A proline sat in a loop of the binding site on the target, a DUF1330 domain-containing protein from Algoriphagus. The site also took in arginines on strands and a helix bearing both a lysine and a glutamate. The binder was an 83-residue minibinder.

Target sequence: MPAYVLVEVDIHDQDIYEEYKKHTPESIAEYGGKFIIRGNPIQVLEGEWNHDRLVMLEFKDRETAEKWYYSEKYTKAREIRSKGSKANFFIVDLK

Starting binder sequence: SLKEEALDYLRELLEYLAGRFKNDPEFARRIFPGARPNNVYYLVEDLIESVEEADEEEFRELYERRKEVFEELRRALEEARRR

Predicted structure:
Amino acid sequence: MPAYVLVEVDIHDQDIYEEYKKHTPESIAEYGGKFIIRGNPIQVLEGEWNHDRLVMLEFKDRETAEKWYYSEKYTKAREIRSKGSKANFFIVDLK
Amino acid sequence: SLKEEALDYLRELLEYLAGRFKNDPEFARRIFPGARPNNVYYLVEDLIESVEEADEEEFRELYERRKEVFEELRRALEEARRR
């Protein structure tokens, strides 16, 4: 059963965030991950959503998504990301 | 090709969004109601990356799924050029 990683991002340093993004596609692909949502526009129907960017990744299963998140390559990228943005990461397991 | 044409105008638009129209909420609202200024920049940047990473079949699927977005961004470029 696939699992999804959802990311809500607020960017406060564009140059640092650009540096981070150089590393993410390769790290995701190494674990078979795919972008389902990648900065798509958000229409709010009810409530508030006050973030700059939404990302949704699909992985084979929750264990694979966790392996990617804690991988050496993504851990290094995450350190860069945290300097230029604030993010909320969620895994949603469809099982 | 349609893919190369899309990359060309999206990259040019990104230059305007990084410079002349940086943090221009009125420009962003005309393209996507409710969009924040930074959303439009990152939307365009993310779309460029998605197009660059896509093969021809993946690009055609992406283009059809998000056709209105591509059309709105092309119109946004034409407006940016006039100013």
């Amino acid at each position: 059963m696939p699992a999804y990683v959802l990311v809500e991002v607020d960017i406060h340093d564009q140059d640092i965030y650009e540096e981070y993004k150089k590393h993410t596609p390769e790290s995701i692909a190494e674990y078979g991950g795919k972008f389902i949502i990648r900065g798509n526009p958000i229409q709010v129907l009810e409530g508030e959503w006050n973030h700059d960017r939404l990302v949704m990744l699909e992985f084979k299963d929750r264990e694979t998504a966790e392996k990617w998140y804690y991988s050496e390559k993504y851990t290094k990228a995450r350190e860069i990301r945290s300097k230029g943005s604030k993010a909320n990461f969620f895994i949603v397991d469809l099982k | 090709s349609l893919k190369e044409e899309a990359l060309d105008y999206l990259r040019e638009l990104l230059e305007y969004l990084a410079g002349r129209f940086k943090n221009d909420p009125e420009f962003a609202r005309r393209i996507f109601p409710g969009a924040r200024p930074n959303n439009v920049y990152y939307l365009v940047e993310d779309l460029i990356e998605s197009v660059e990473e896509a093969d021809e079949e993946e690009f055609r699927e992406l283009y059809e799924r998000r056709k209105e977005v591509f059309e709105e961004l092309r119109r946004a470029l034409e407006e940016a050029r006039r100013r």

That proline, target Pro41, lay against binder Phe32 and Leu43, and the binder's third helix supplied most of the other contacts. Every structure and outcome here was computed, not measured. Each mutant was built on and compared with the working design, the best sequence up to that point.

## Mutant 1: N39Y and Y41S

With N39Y and Y41S included, the binder was predicted to underperform the starting design. In helix 3, Asn39 had rested against target Asp52, while Tyr41 had packed against and hydrogen-bonded to target Gln14. The mutant could not be placed reliably on the target. Added bulk at 39 or the missing ring at 41 could have been responsible.

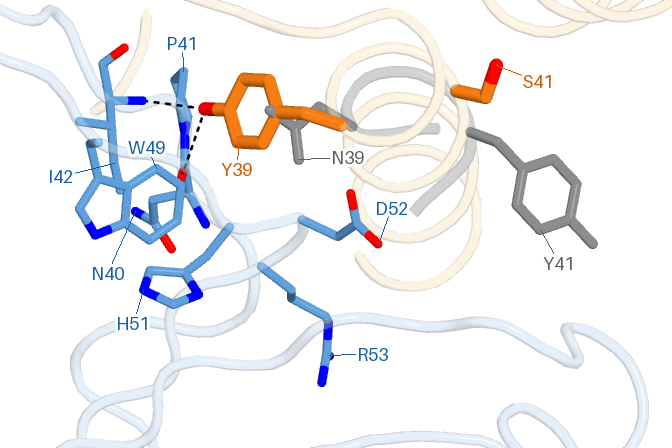
N39Y and Y41S, with old side chains in gray, new ones in orange and target residues, including Pro41, His51 and Asp52, in blue. These views use one predicted model apiece and draw its polar contacts as dashes; only those that persist from model to model count as bonds in the text.

## Mutant 2: D46Q

D46Q was likely a setback. Binder Asp46, in helix 3, had formed salt bridges with target Lys21 and Arg53 and lain against Arg38 and Gly39. No dependable arrangement emerged with glutamine, whose neutral amide was probably a poor match for this basic patch.

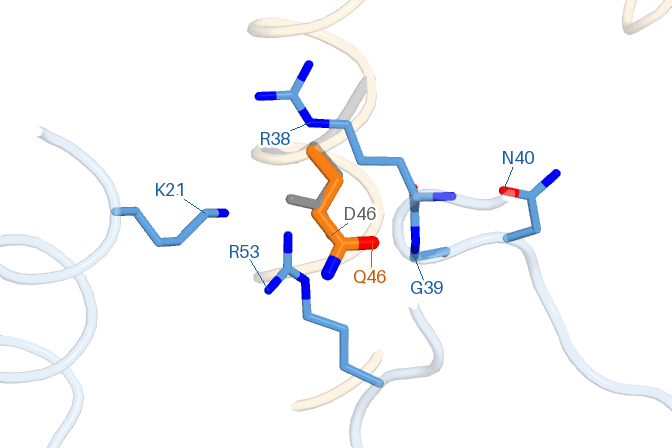
D46Q overlaid on the earlier pose, near target Lys21, Arg38 and Arg53.

## Mutant 3: N38D

Carrying N38D, the modelled complex appeared less stable than the working design. Binder Asn38, in helix 3, had only grazed target Asp52. A carboxylate there may have repelled that aspartate, though the mutant's placement was too uncertain to show it.

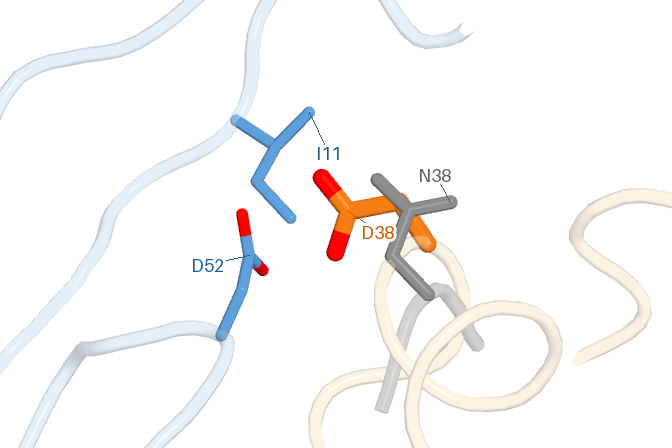
N38D overlaid on the earlier pose, with target Ile11 and Asp52.

## Mutant 4: S50R and R66M

As long as it included S50R and R66M, the binder was expected to trail the working design. Ser50 in helix 3 had brushed target Arg38, and Arg66 in helix 4 had brushed target Asn40 and Pro41. Placing one arginine beside another may have cost something, but without a trustworthy structure or separate mutants, neither substitution could be blamed.

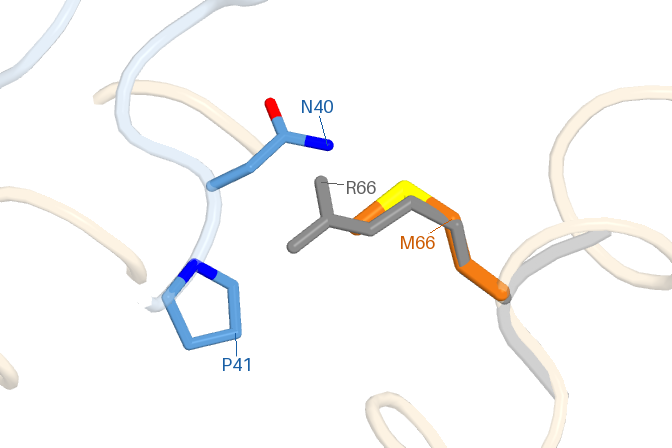
R66M overlaid on the earlier pose, beside target Asn40 and Pro41.

## Mutant 5: R36N and E49D

Together, R36N and E49D were likely a step back. Binder Arg36, in a loop, had hydrogen-bonded to the backbone of target Asn50, leaned on His51 and paired with Asp52. Binder Glu49, in helix 3, had bridged to target Lys21 and Arg38 while lying near the like-charged Glu18. Both side chains became shorter, and the uncertain model left their separate effects open.

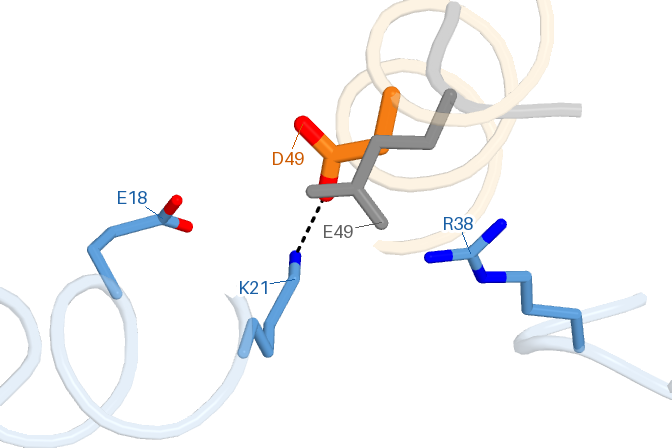
E49D with target Glu18, Lys21 and Arg38.

## Mutant 6: R36V and Y41L

With R36V and Y41L, the predicted complex looked less stable than the working design, and its geometry was unreliable. Neither hydrocarbon side chain could reproduce the old polar contacts, such as the salt bridge from Arg36 to target Asp52 or the hydrogen bond from Tyr41 to target Gln14. Either loss may have mattered.

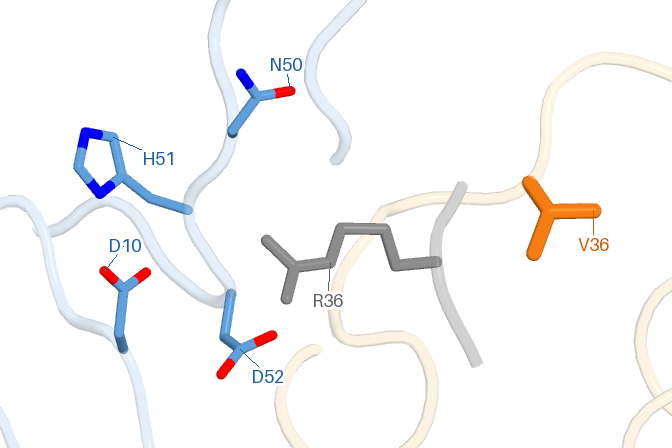
R36V overlaid on the earlier pose, near target Asn50, His51 and Asp52.

## Mutant 7: F32I and D46E

A binder containing F32I and D46E was predicted to fall short of the working design. Isoleucine removed the loop's aromatic ring from target Pro41. Glutamate kept the charge at 46 but may have reached too far to suit target Lys21 and Arg53. No convincing pose was available to distinguish these explanations.

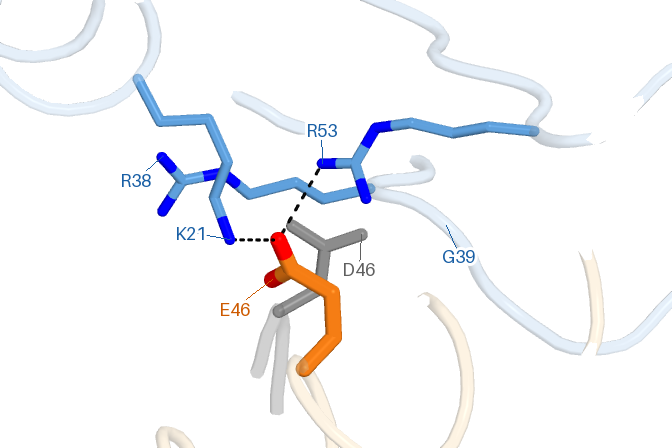
D46E among target Lys21, Arg38, Gly39 and Arg53.

## Mutant 8: E49D

E49D alone was likely an improvement. Binder Asp49 kept the salt bridge to target Lys21, gave up the one to Arg38 and no longer lay close to Glu18. Binder Asn38 also settled against target Asp52, and binder Leu43 against target Gly39 and Asn40. Less repulsion and closer packing plausibly outweighed the lost bridge, and the result pointed to R36N as the liability in mutant 5. E49D entered the working design.

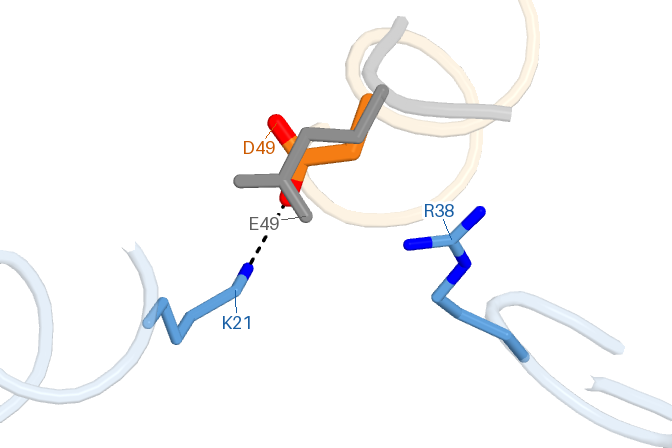
E49D with target Lys21 and Arg38.

## Mutant 9: R36Y

Carrying R36Y, the computed complex appeared less stable than the new working design. Binder Arg36 had lain against target Asn50 and hydrogen-bonded to the His51 backbone, whereas tyrosine only skimmed Pro41 and Ile42. The binder shifted: its Asn38 picked up the His51 backbone, but Phe32 left target Pro41, and Asn38 and Asn39 lost contacts with target Asp52. The arginine seemed to help hold the binder in register.

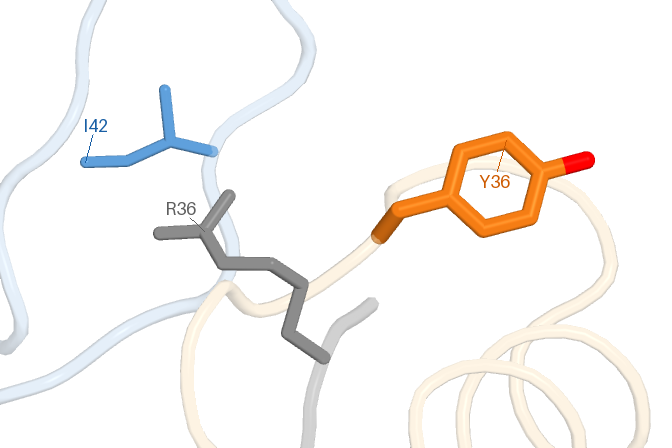
R36Y near target Ile42, with the old binder superimposed on the new pose.

## Mutant 10: Y42Q and D46P

With Y42Q and D46P included, the binder was predicted to fall far behind the working design, and no credible pose emerged. Binder Tyr42 had packed against target Ile11, a hydrophobic contact ill suited to glutamine. Proline removed the charge that paired with target Lys21 and Arg53, and may also have distorted helix 3.

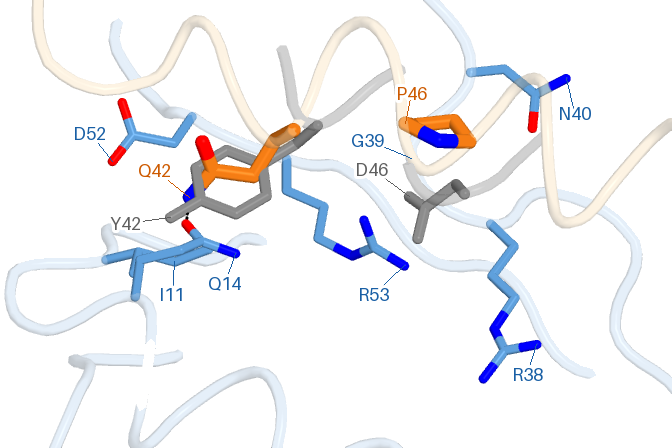
Y42Q and D46P with target residues including Ile11, Arg38 and Arg53.

## Mutant 11: E53R

E53R was likely a major setback. Binder Glu53, in helix 3, had formed a salt bridge with target Arg38. Reversing the charge presumably turned attraction into repulsion, although the mutant's position could not be established.

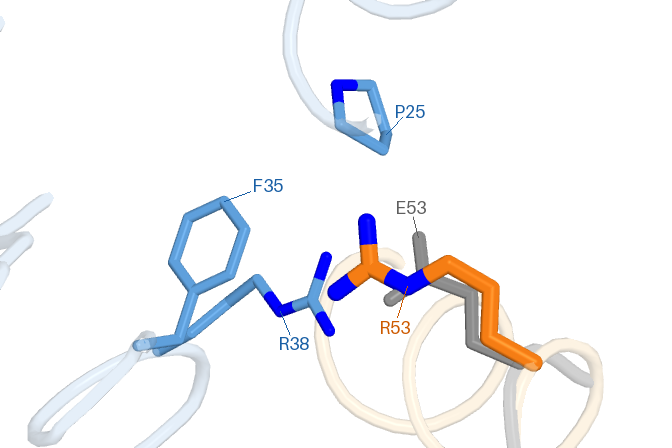
E53R overlaid on the earlier pose, with target Pro25, Phe35 and Arg38.

## Mutant 12: F32Y and L43G

Carrying F32Y and L43G, the modelled complex appeared more stable than the working design. Binder Tyr32 kept a ring on target Pro41 and also reached Gln43. Binder Gly43 gave up leucine's packing along target Gly39 to Pro41, retaining only a faint touch on Gly39.

Elsewhere, binder Asn39 gained contact with target Pro41 and a hydrogen bond to the Ile42 backbone. Against that, binder Arg66 lost its bond to the target Gly39 backbone, binder Val69 left Pro41, and binder Asp49 approached target Glu18. The mixed contacts did not reveal which substitution helped, and both were carried forward.

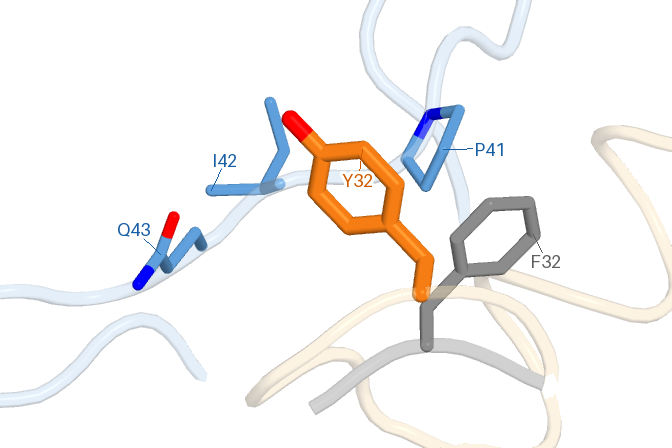
F32Y with target Pro41, Ile42 and Gln43.

## Mutant 13: P33S and R66L

As long as P33S and R66L were present, the binder was expected to do far worse than the working design. Its loop residue Pro33 had made only glancing contact with target Gln43, as had Arg66 with target Asn40, so the contacts explained little. The mutant had no reliable placement, perhaps because these residues supported the binder's own shape.

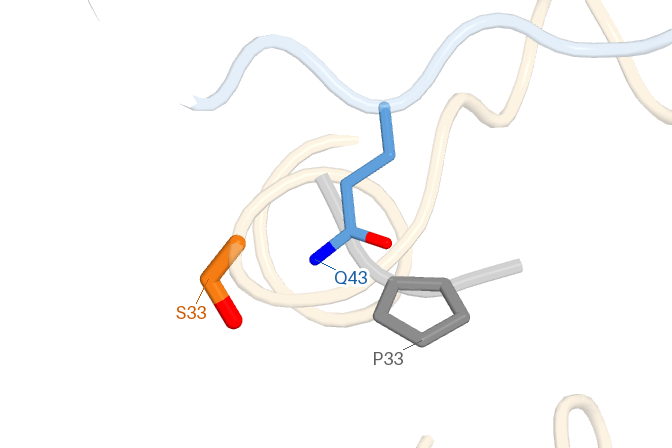
P33S overlaid on the earlier pose, beside target Gln43.

## Mutant 14: G43L and E45S

G43L with E45S was likely a large improvement. The restored binder Leu43 lay against target Pro41. In the same helix, Glu45 had bonded to target Gln14 and paired with Lys21, but at the price of sitting near Glu18. Neutral Ser45 instead hydrogen-bonded to both Glu18 and Lys21.

New hydrogen bonds also joined binder Lys22 to target Gln14, and binder Arg36 and Asn38 to the backbones of target Asn50 and Ile11, respectively. Binder Tyr32, Arg36 and Asn39 lost some packing. Renewed hydrophobic contact and relief of repulsion may both have contributed, and the pair joined the working design.

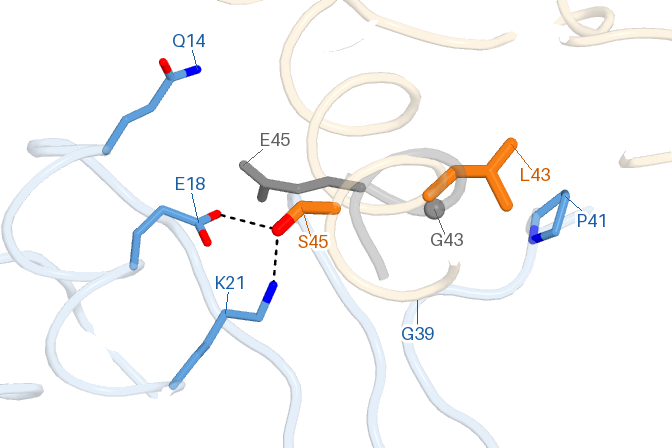
E45S and G43L with target residues including Glu18, Lys21 and Pro41.

## Mutant 15: Y42M

With Y42M, the predicted complex appeared about as stable as the working design. Methionine covered target Ile11, Tyr17 and Arg53 as tyrosine had, and added Lys21, while binder Lys22 and Asn38 lost hydrogen bonds. Hydrophobic bulk therefore seemed more important here than the ring itself. The working design kept Tyr42.

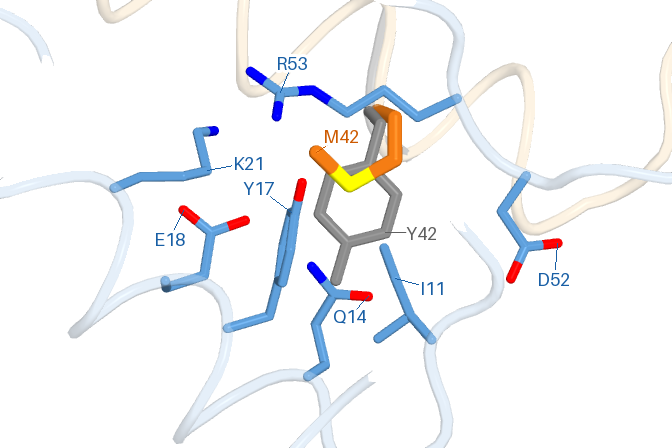
Y42M with target residues including Ile11, Tyr17, Lys21 and Arg53.

## Mutant 16: R66T

A binder with R66T was predicted to underperform the working design by a wide margin. Arg66 had only just reached target Asn40 and Pro41, and threonine made no consistent contact. Binder Lys22 lost its bond to target Gln14, while binder Arg36 gained contacts with target Asp10 and His51. These changes did not account for so large a drop.

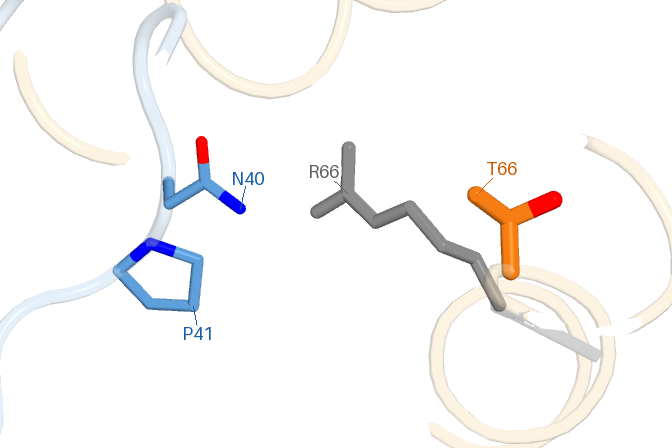
R66T with target Asn40 and Pro41.

## Mutant 17: Y41G and S50T

Y41G with S50T was likely a severe setback. Binder Thr50 preserved serine's hydrogen bond to target Arg38, but Gly41 abandoned tyrosine's packing against target Gln14 and Glu18. Binder Lys22 and Asn38 lost hydrogen bonds, although Arg36 and Tyr42 gained some packing. Glycine, which also tends to loosen helices, was the more plausible cause, but it was not tested alone.

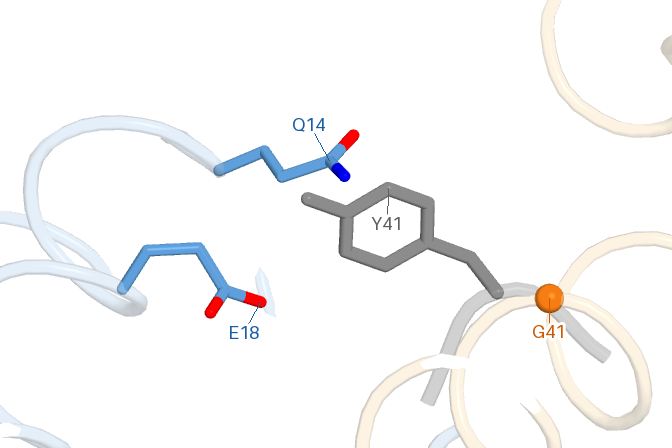
Y41G with target Gln14 and Glu18.

## The final design

Mutant 14 was the best overall and was predicted to bind far better than the start. It carried F32Y, E45S and E49D, with position 43 back at leucine.

Final binder sequence: SLKEEALDYLRELLEYLAGRFKNDPEFARRIYPGARPNNVYYLVSDLIDSVEEADEEEFRELYERRKEVFEELRRALEEARRR

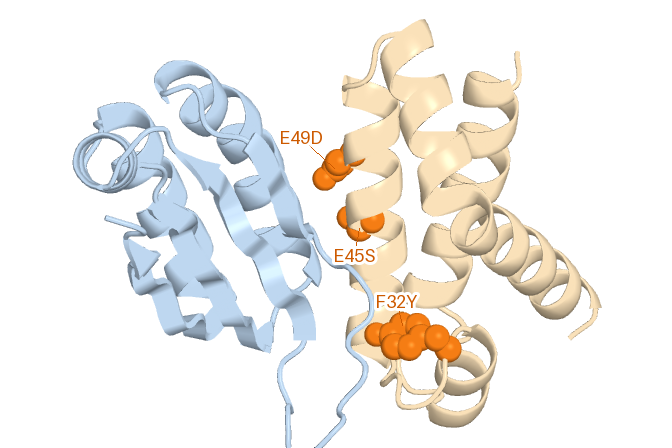
The whole final complex, with the target in pale blue, the binder in pale orange and side chains that differ from the start as orange spheres.

The predictions favored a binder helix that met target Lys21, Arg38 and Arg53 with well-placed acids: Asp46, the short Asp49 and Glu53. Beside target Glu18 they favored a small, neutral hydrogen-bonding residue at 45, tested only together with Leu43. In the best design, that leucine and an aromatic ring at 32 covered target Pro41, while binder Tyr41 lay on target Gln14 and Glu18. Position 42 accepted tyrosine or methionine against target Ile11 and Tyr17. Binder Arg36, Asn38 and Asn39 supplied hydrogen bonds along target Asn50 to Asp52.

The predictions disfavored neutralizing binder Asp46, reversing the charge of Glu53 or putting an acid at 38. Every mutant that replaced binder Arg36, Tyr41 or Arg66 also fared worse, although Tyr41 was never changed alone. That argued for keeping all three, even Arg66, which scarcely reached the target.